The target is the molybdopterin synthase sulfur carrier subunit from Sphingobacteriaceae.

Target sequence: MITLEFFAGLKDYFPAVMSLEEIPNDIGSLRRYLRGQKPLASALLEQCRFAVDDTFIDEDYRPHHGDIVLVIPPSSGG

Starting nanobody, numbered sequentially along the chain: DVQLVESGGGLVQPGGSLRLSCAASESIFSGKRMAWYRQGPGEQRELVAVIFRSGRAVYADSVKGRFTISRDNAKNMVYLLMSNLRPEDTAVYYCNRNFLGPWGQGTQVTVSS

Predicted structure:
């Protein structure tokens, strides 16, 4: 129901693209879900930013059907 | 039906520069973020740079400081200026708005001494 796209720096933990059939309530829930799926990536995921379309989104953004969510790891040194 | 055309690739020595171009149809380009992806030999396609409609750019750490993505909204063009190229940058480079396709043929960049 939504699609996640991961930057190259995250592909060691997640595929480059994956689908979630169940839409998370908000981005905070999505982050927690991803941490549960790959606990070794937890520190990295805490620092990730998310974007939909042309907009960076915060923890309270509520995804809807058809969203393509870009998962952006922190830059080096950050 | 072909809505993405990448060009500007070539053979270059380490430390060299190339400028890639992407012509996209208005239906793909207008009002959307655009991105450059690359696929090295035997590897999966990976996202290396994104440019939002506003012109704000985000880069993978492996290319940050060496690559510059830009766009010309009036011409539906996306560019990737690559400098200080390294052998690990060797790949076919593709532009798109996301991973879901459709894909162009890409443009080959080969960095060898």
């Amino acid at each position: 129901m939504i699609t996640l796209e991961f930057f190259a720096g995250l592909k060691d933990y997640f595929p480059a693209v994956m689908s979630l059939e169940e839409i998370p309530n908000d981005i905070g829930s999505l982050r927690r879900y991803l941490r549960g799926q790959k606990p070794l990536a937890s520190a990295l995921l805490e620092q990730c930013r998310f974007a939909v379309d042309d907009t960076f989104i915060d923890e309270d953004y509520r995804p809807h059907h058809g969203d393509i969510v870009l998962v952006i790891p922190p830059s080096s040194g950050g | 039906d072909v809505q993405l055309v990448e060009s500007g690739g070539g053979l270059v020595q380490p430390g060299g520069s190339l400028r890639l171009s992407c012509a996209a149809s208005e239906s793909i380009f207008s009002g959307k973020r655009m991105a450059w992806y690359r696929q090295g030999p035997g590897e999966q396609r990976e996202l290396v740079a994104v440019i939002f409609r506003s012109g704000r750019a985000v880069y993978a750490d492996s290319v940050k400081g060496r690559f510059t993505i830009s766009r010309d909204n009036a011409k539906n063009m996306v560019y990737l200026l690559m400098s200080n190229l390294r052998p690990e940058d060797t790949a076919v480079y593709y532009c798109n708005r996301n991973f879901l396709g459709p894909w162009g043929q890409g443009t080959q960049v080969t960095v060898s001494s």

All structures and binding effects described here come from computation rather than measurement.

## Variant 1: V50A/N98Y/F99Y

The V50A/N98Y/F99Y variant's predicted grip on the target was far looser than before. In the starting nanobody, Val50 in CDR2 rested against the target's Phe7 and Leu70. In CDR3, Asn98 touched the target's Ile68, and Phe99 lay across its Glu5, Ala16 and Val17. The variant had no reliable modelled placement, so the loss could not be traced to any one change.

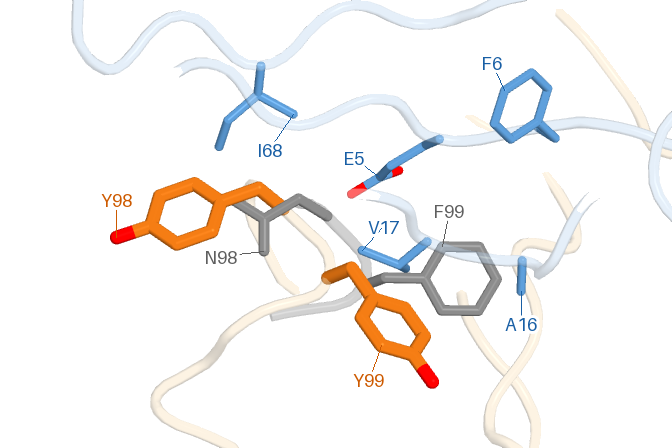
F99Y and N98Y near the target's Glu5, Val17 and Ile68, with old side chains in gray, new ones in orange and target residues in blue. Throughout, dashed lines are the polar contacts of just the one model drawn; the description keeps to bonds found in a majority of the models.

## Variant 2: S54T

With S54T in place, predicted binding stayed about level. Neither serine nor threonine at this CDR2 position kept a steady contact with the target, so the extra methyl group probably had little to act on. The starting design was kept.

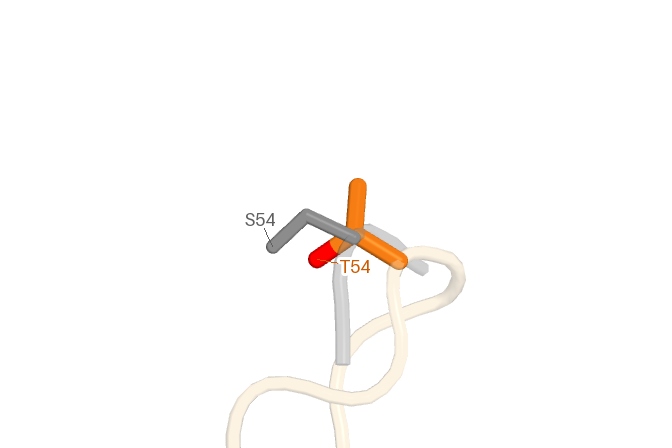
S54T, with no target residue close enough to draw.

## Variant 3: R56E

In terms of predicted binding, R56E was neither a gain nor a loss. The binder's Arg56, in CDR2, had sat near another positive charge, the target's Arg49. Glutamate turned that pairing into a salt bridge and still touched the target's Phe56. Other contacts came and went, including a lost backbone hydrogen bond from the binder's Leu47 to the target's Ala8, which may have offset the better charge match. The change was not kept.

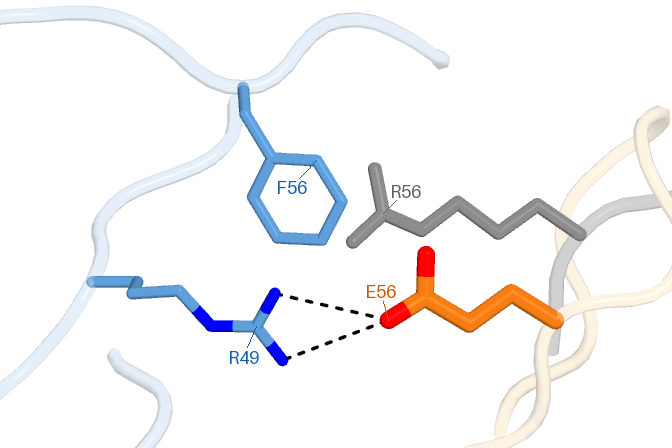
R56E beside the target's Arg49 and Phe56.

## Variant 4: V58F

For V58F, the model predicted improved binding. Valine at this CDR2 position had reached only the target's Phe7. Phenylalanine also reached the target's Phe56, Ile72, Ser76 and Gly77, and the neighboring binder residue Tyr59 gained a backbone hydrogen bond to that serine. The larger ring probably covered a hydrophobic patch that valine had left exposed. This became the best design so far.

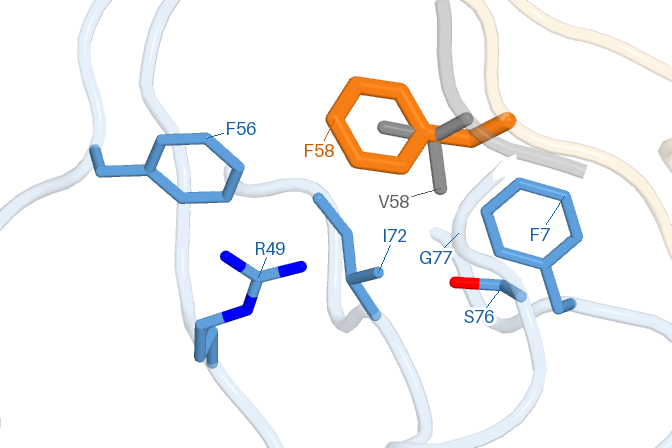
V58F among the target's Phe7, Phe56, Ile72, Ser76 and Gly77.

## Variant 5: F52M/F58N/N98S

The F52M/F58N/N98S variant was predicted to hold the target far more loosely than the best design so far. It replaced the new Phe58, along with Phe52, a CDR2 residue lying against the target's Asp54 and Phe56, and shortened the CDR3 residue beside the target's Ile68. No dependable complex emerged. Losing both aromatic rings was a plausible cause, though the changes were not separated.

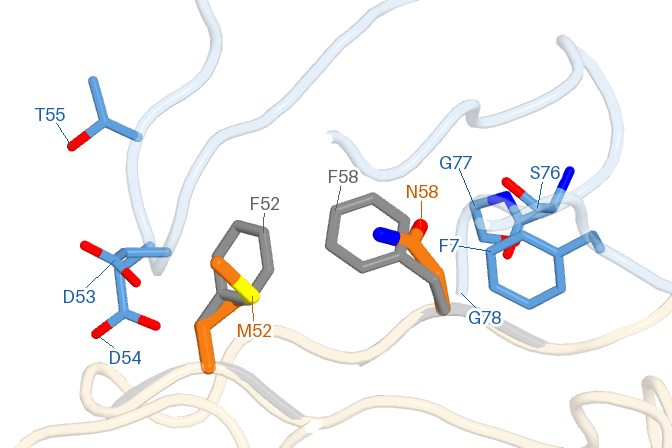
F58N and F52M, laid onto the earlier design's pose, near the target's Phe7, Asp54 and Ser76.

## Variant 6: F52I/R53K/Y59V

With F52I/R53K/Y59V in place, predicted binding fell sharply. All three changes lay in CDR2. Besides the Phe52 ring, they replaced Arg53, which grazed the target's Asp54, and Tyr59, which touched the target's Gly78. The model could not place this variant with confidence, so keeping Phe58 was evidently not enough to preserve the interface.

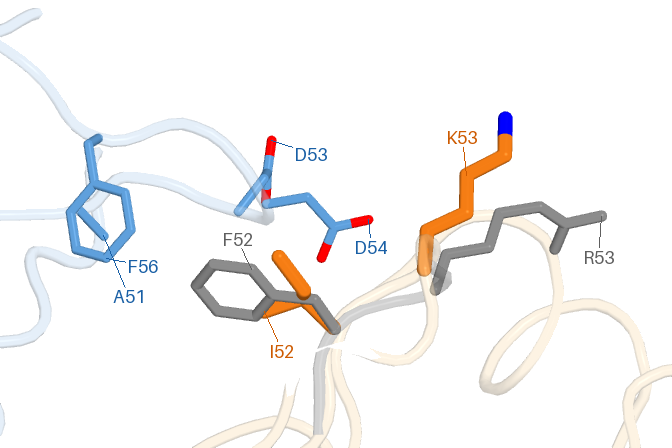
F52I and R53K, laid onto the earlier design's pose, near the target's Asp53, Asp54 and Phe56.

## Variant 7: F99A

In terms of predicted binding, F99A was a step backward. Alanine kept the backbone hydrogen bond to the target's Glu5 but could not reach its Ala16 or Val17. The binder's framework residue Tyr37 gained a hydrogen bond to the same glutamate, while its Lys32 lost close contact with the target's Asp53. The new bonding apparently did not make up for the lost surface.

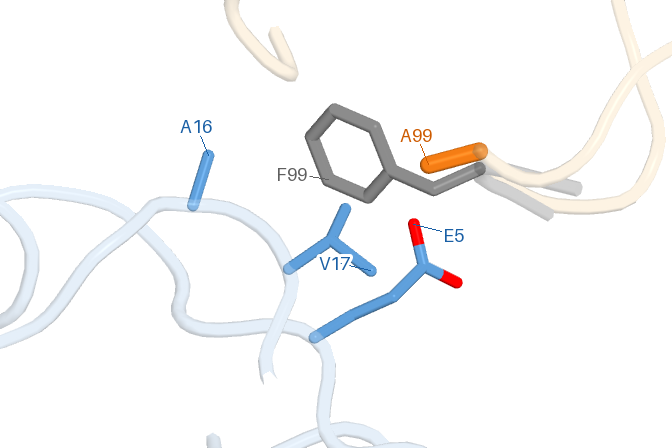
F99A beside the target's Glu5, Ala16 and Val17.

## Variant 8: K32Y/F52H/F58S

The model predicted severely impaired binding for K32Y/F52H/F58S. Lys32, in CDR1, had formed a salt bridge with the target's Asp53, which uncharged tyrosine could not reproduce. Both CDR2 phenylalanines also became more polar residues, probably a poor match for the hydrophobic patch. The binder's position was too uncertain to tell which change mattered most.

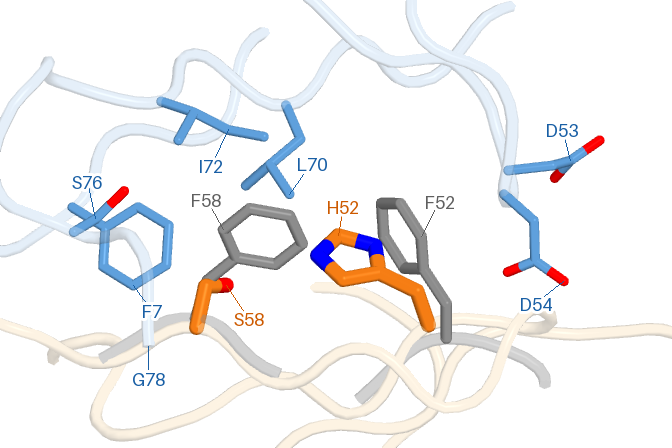
F58S and F52H, laid onto the earlier design's pose, near the target's Phe7, Leu70 and Ile72.

## Variant 9: A57L/F58M/L100I

The A57L/F58M/L100I variant's computed grip was much looser than that of the best design so far. The binder's Ala57 had made a backbone hydrogen bond to the target's Gly78, and its Leu100 had touched the target's Ile68. Every replacement was hydrophobic, including methionine for the Phe58 ring, yet no trustworthy arrangement resulted. This suggested that shape mattered as well as hydrophobicity.

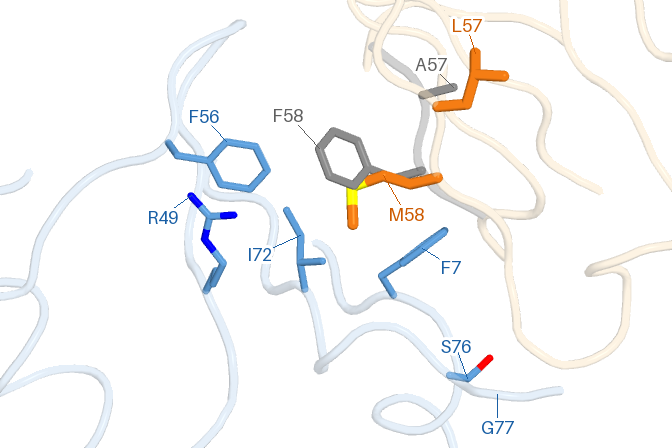
F58M and A57L near the target's Phe7, Phe56, Ile72 and Ser76.

## Variant 10: F52V/F58I/F99E

With F52V/F58I/F99E in place, expected binding dropped steeply. Smaller, branched side chains replaced both CDR2 rings, and a negative charge went into the CDR3 position next to the target's Glu5. Reduced hydrophobic contact and charge repulsion could each have contributed, but the modelled complex was too uncertain to show either.

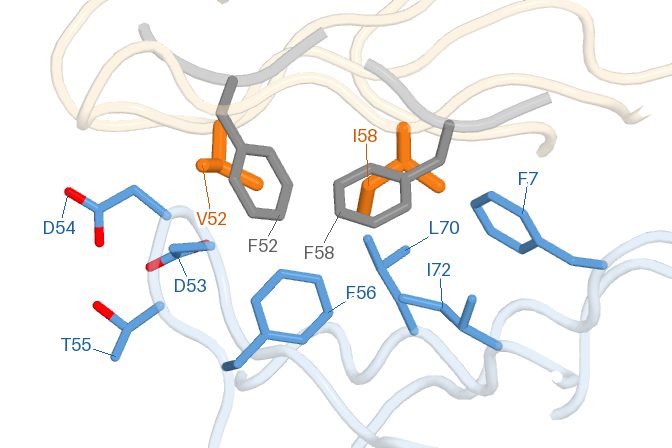
F58I and F52V near the target's Phe7, Phe56, Leu70 and Ile72.

## Variant 11: L100Y

For predicted binding, L100Y was a setback relative to the best design so far, still the V58F variant. Like leucine, tyrosine at this CDR3 position touched the target's Ile68. The binder's Tyr37 gained a hydrogen bond to the target's Glu5, while its Phe99 lost contact with the target's Ala16. The bulkier ring may have nudged the loop, though these small shifts did not clearly explain the decline.

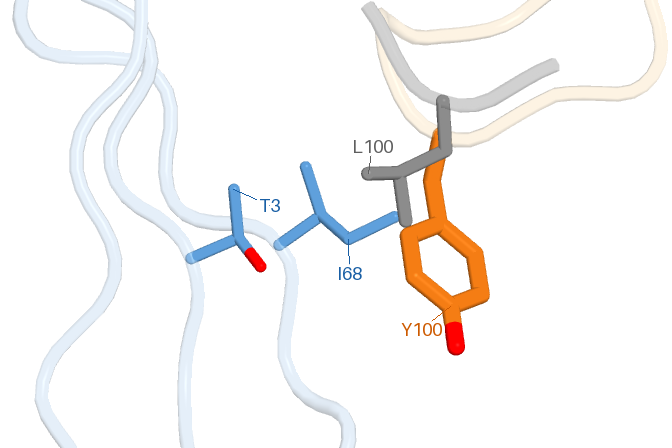
L100Y beside the target's Thr3 and Ile68.

## Variant 12: K32H/R56E/F99A

For K32H/R56E/F99A, the model predicted stronger binding. His32 made a hydrogen bond to the target's Asp53 in place of lysine's salt bridge, Glu56 paired with the target's Arg49, and Ala99 kept its backbone bond to the target's Glu5. The binder's Tyr37 also bonded to that glutamate, and its Phe52 reached the target's Ala51, although hydrogen bonds to the target's Ser75 and Ser76 were lost.

On their own, R56E had been neutral and F99A unfavorable in the predictions. The gain could have come from the histidine or from the combination, since K32H was never tried alone. All three changes were carried forward with V58F.

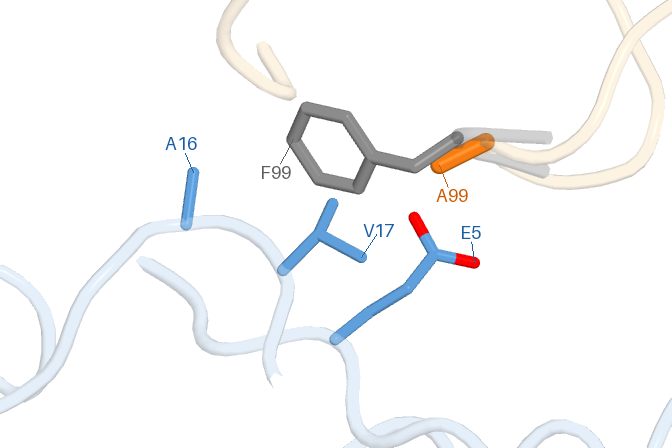
F99A, one of this variant's changes, near the target's Glu5, Ala16 and Val17.

## Variant 13: H32K/F58A/A99Y

The H32K/F58A/A99Y variant's modelled hold on the target was far weaker than before. Lys32 restored the salt bridge to the target's Asp53, and Tyr99 reached the target's Val17. Ala58, however, touched only the target's Phe7, giving up its Phe56 and Ile72. Uncovering that patch was the likeliest cause, although the other changes may have shared in the loss.

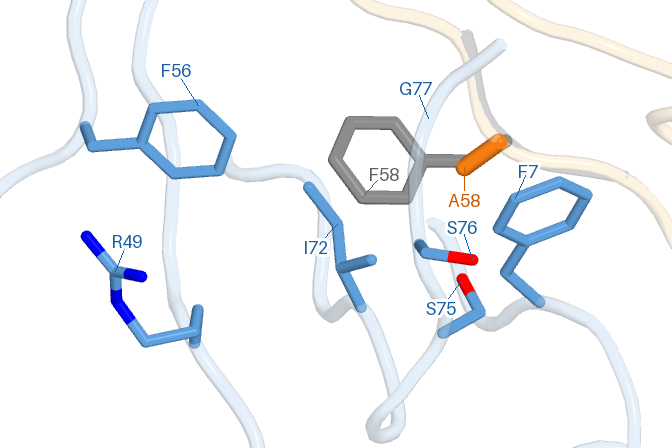
F58A near the target's Phe7, Phe56 and Ile72.

## Variant 14: F29I

With F29I in place, predicted binding fell. Neither residue at this CDR1 position made steady contact with the target. Even so, the binder's Phe52 lost touch with the target's Ala51 and Ile72, and its Glu56 lost the salt bridge to the target's Arg49. Phe29 may have supported the binding loops from within the nanobody, and it was retained.

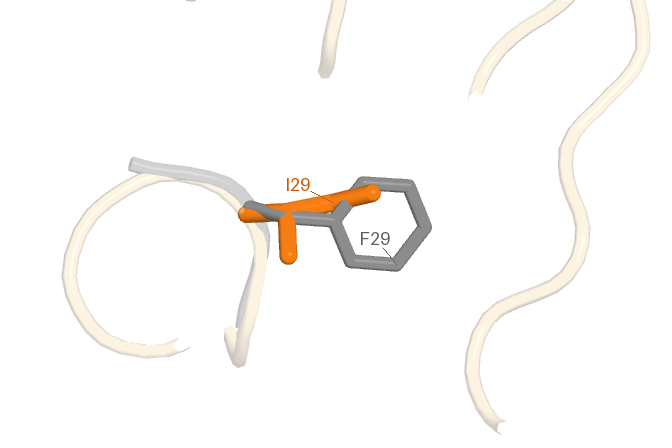
F29I, with no target residue near enough to show.

## Variant 15: I28Y

In terms of predicted binding, I28Y was an improvement over the best design so far. This CDR1 position had no lasting contact with the target before or after, and the only difference at the interface was that the binder's Arg53 no longer leaned against the target's Asp54. The contacts did not explain the gain. Tyr28 was carried forward.

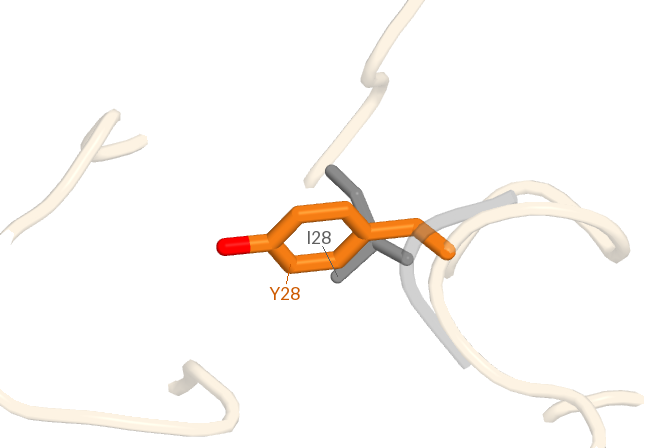
I28Y, with no target residue within drawing distance.

## Variant 16: F52R/E56A/F58W

The model predicted greatly weakened binding for F52R/E56A/F58W. Arginine put a charge where the binder's Phe52 had met the target's Ala51, Asp54, Phe56 and Ile72. Alanine removed the partner of the target's Arg49, and tryptophan enlarged the ring at binder position 58. The model found no convincing fit, leaving open whether tryptophan alone would have been tolerated.

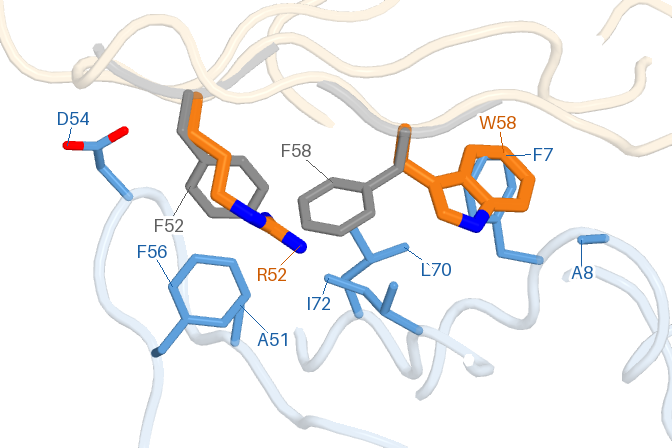
F52R and F58W, laid onto the earlier design's pose, near the target's Phe7, Ala51, Phe56 and Ile72.

## Variant 17: F58R

The F58R variant's predicted grip was looser than before. Arginine still touched the target's Phe7 and Ile72, but it lost the target's Phe56 and brought a positive charge close to its Arg49. Its long chain seemed to replace only part of the ring's contact while adding repulsion. Phe58 stayed.

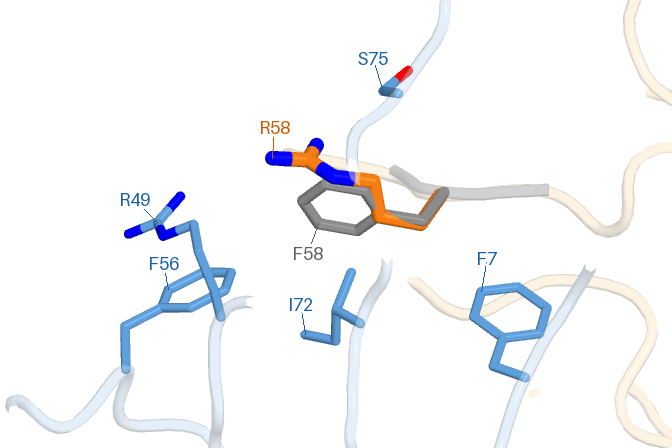
F58R near the target's Phe7, Arg49, Phe56 and Ile72.

## What this target wants from a binder

The best design overall was variant 15, which carried I28Y/K32H/R56E/V58F/F99A and was predicted to bind far better than the starting nanobody.

Final sequence: DVQLVESGGGLVQPGGSLRLSCAASESYFSGHRMAWYRQGPGEQRELVAVIFRSGEAFYADSVKGRFTISRDNAKNMVYLLMSNLRPEDTAVYYCNRNALGPWGQGTQVTVSS

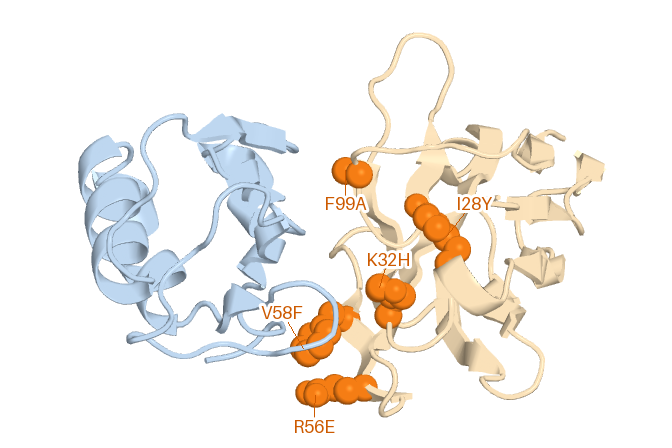
The whole final complex, with the target in pale blue, the binder in pale orange and the side chains that differ from the start as orange spheres.

The predictions favored hydrophobic cover for the target's Phe7, Phe56, Leu70 and Ile72, supplied by the binder's Leu47, Val50, Phe52 and Phe58. The evidence was clearest at position 58, where phenylalanine outperformed both valine and arginine in single changes. Every variant that replaced Phe52 fared far worse, though each also carried other changes.

Around that patch, the favored design matched the target's charges. The binder's His32 and Arg33 hydrogen-bonded to the target's Asp53, and its Arg53, Glu56 and Glu46 formed salt bridges with the target's Asp54, Arg49 and Lys11, respectively. The binder's Tyr37 and the backbone of its Ala99 held the target's Glu5, although alanine and Glu56 were favored only as a set with His32.

The predictions argued against small or positively charged residues at binder position 58, and against tyrosine in place of the Leu100 that met the target's Ile68. They also favored Tyr28 and Phe29 in the binder's CDR1, even though neither made steady contact with the target.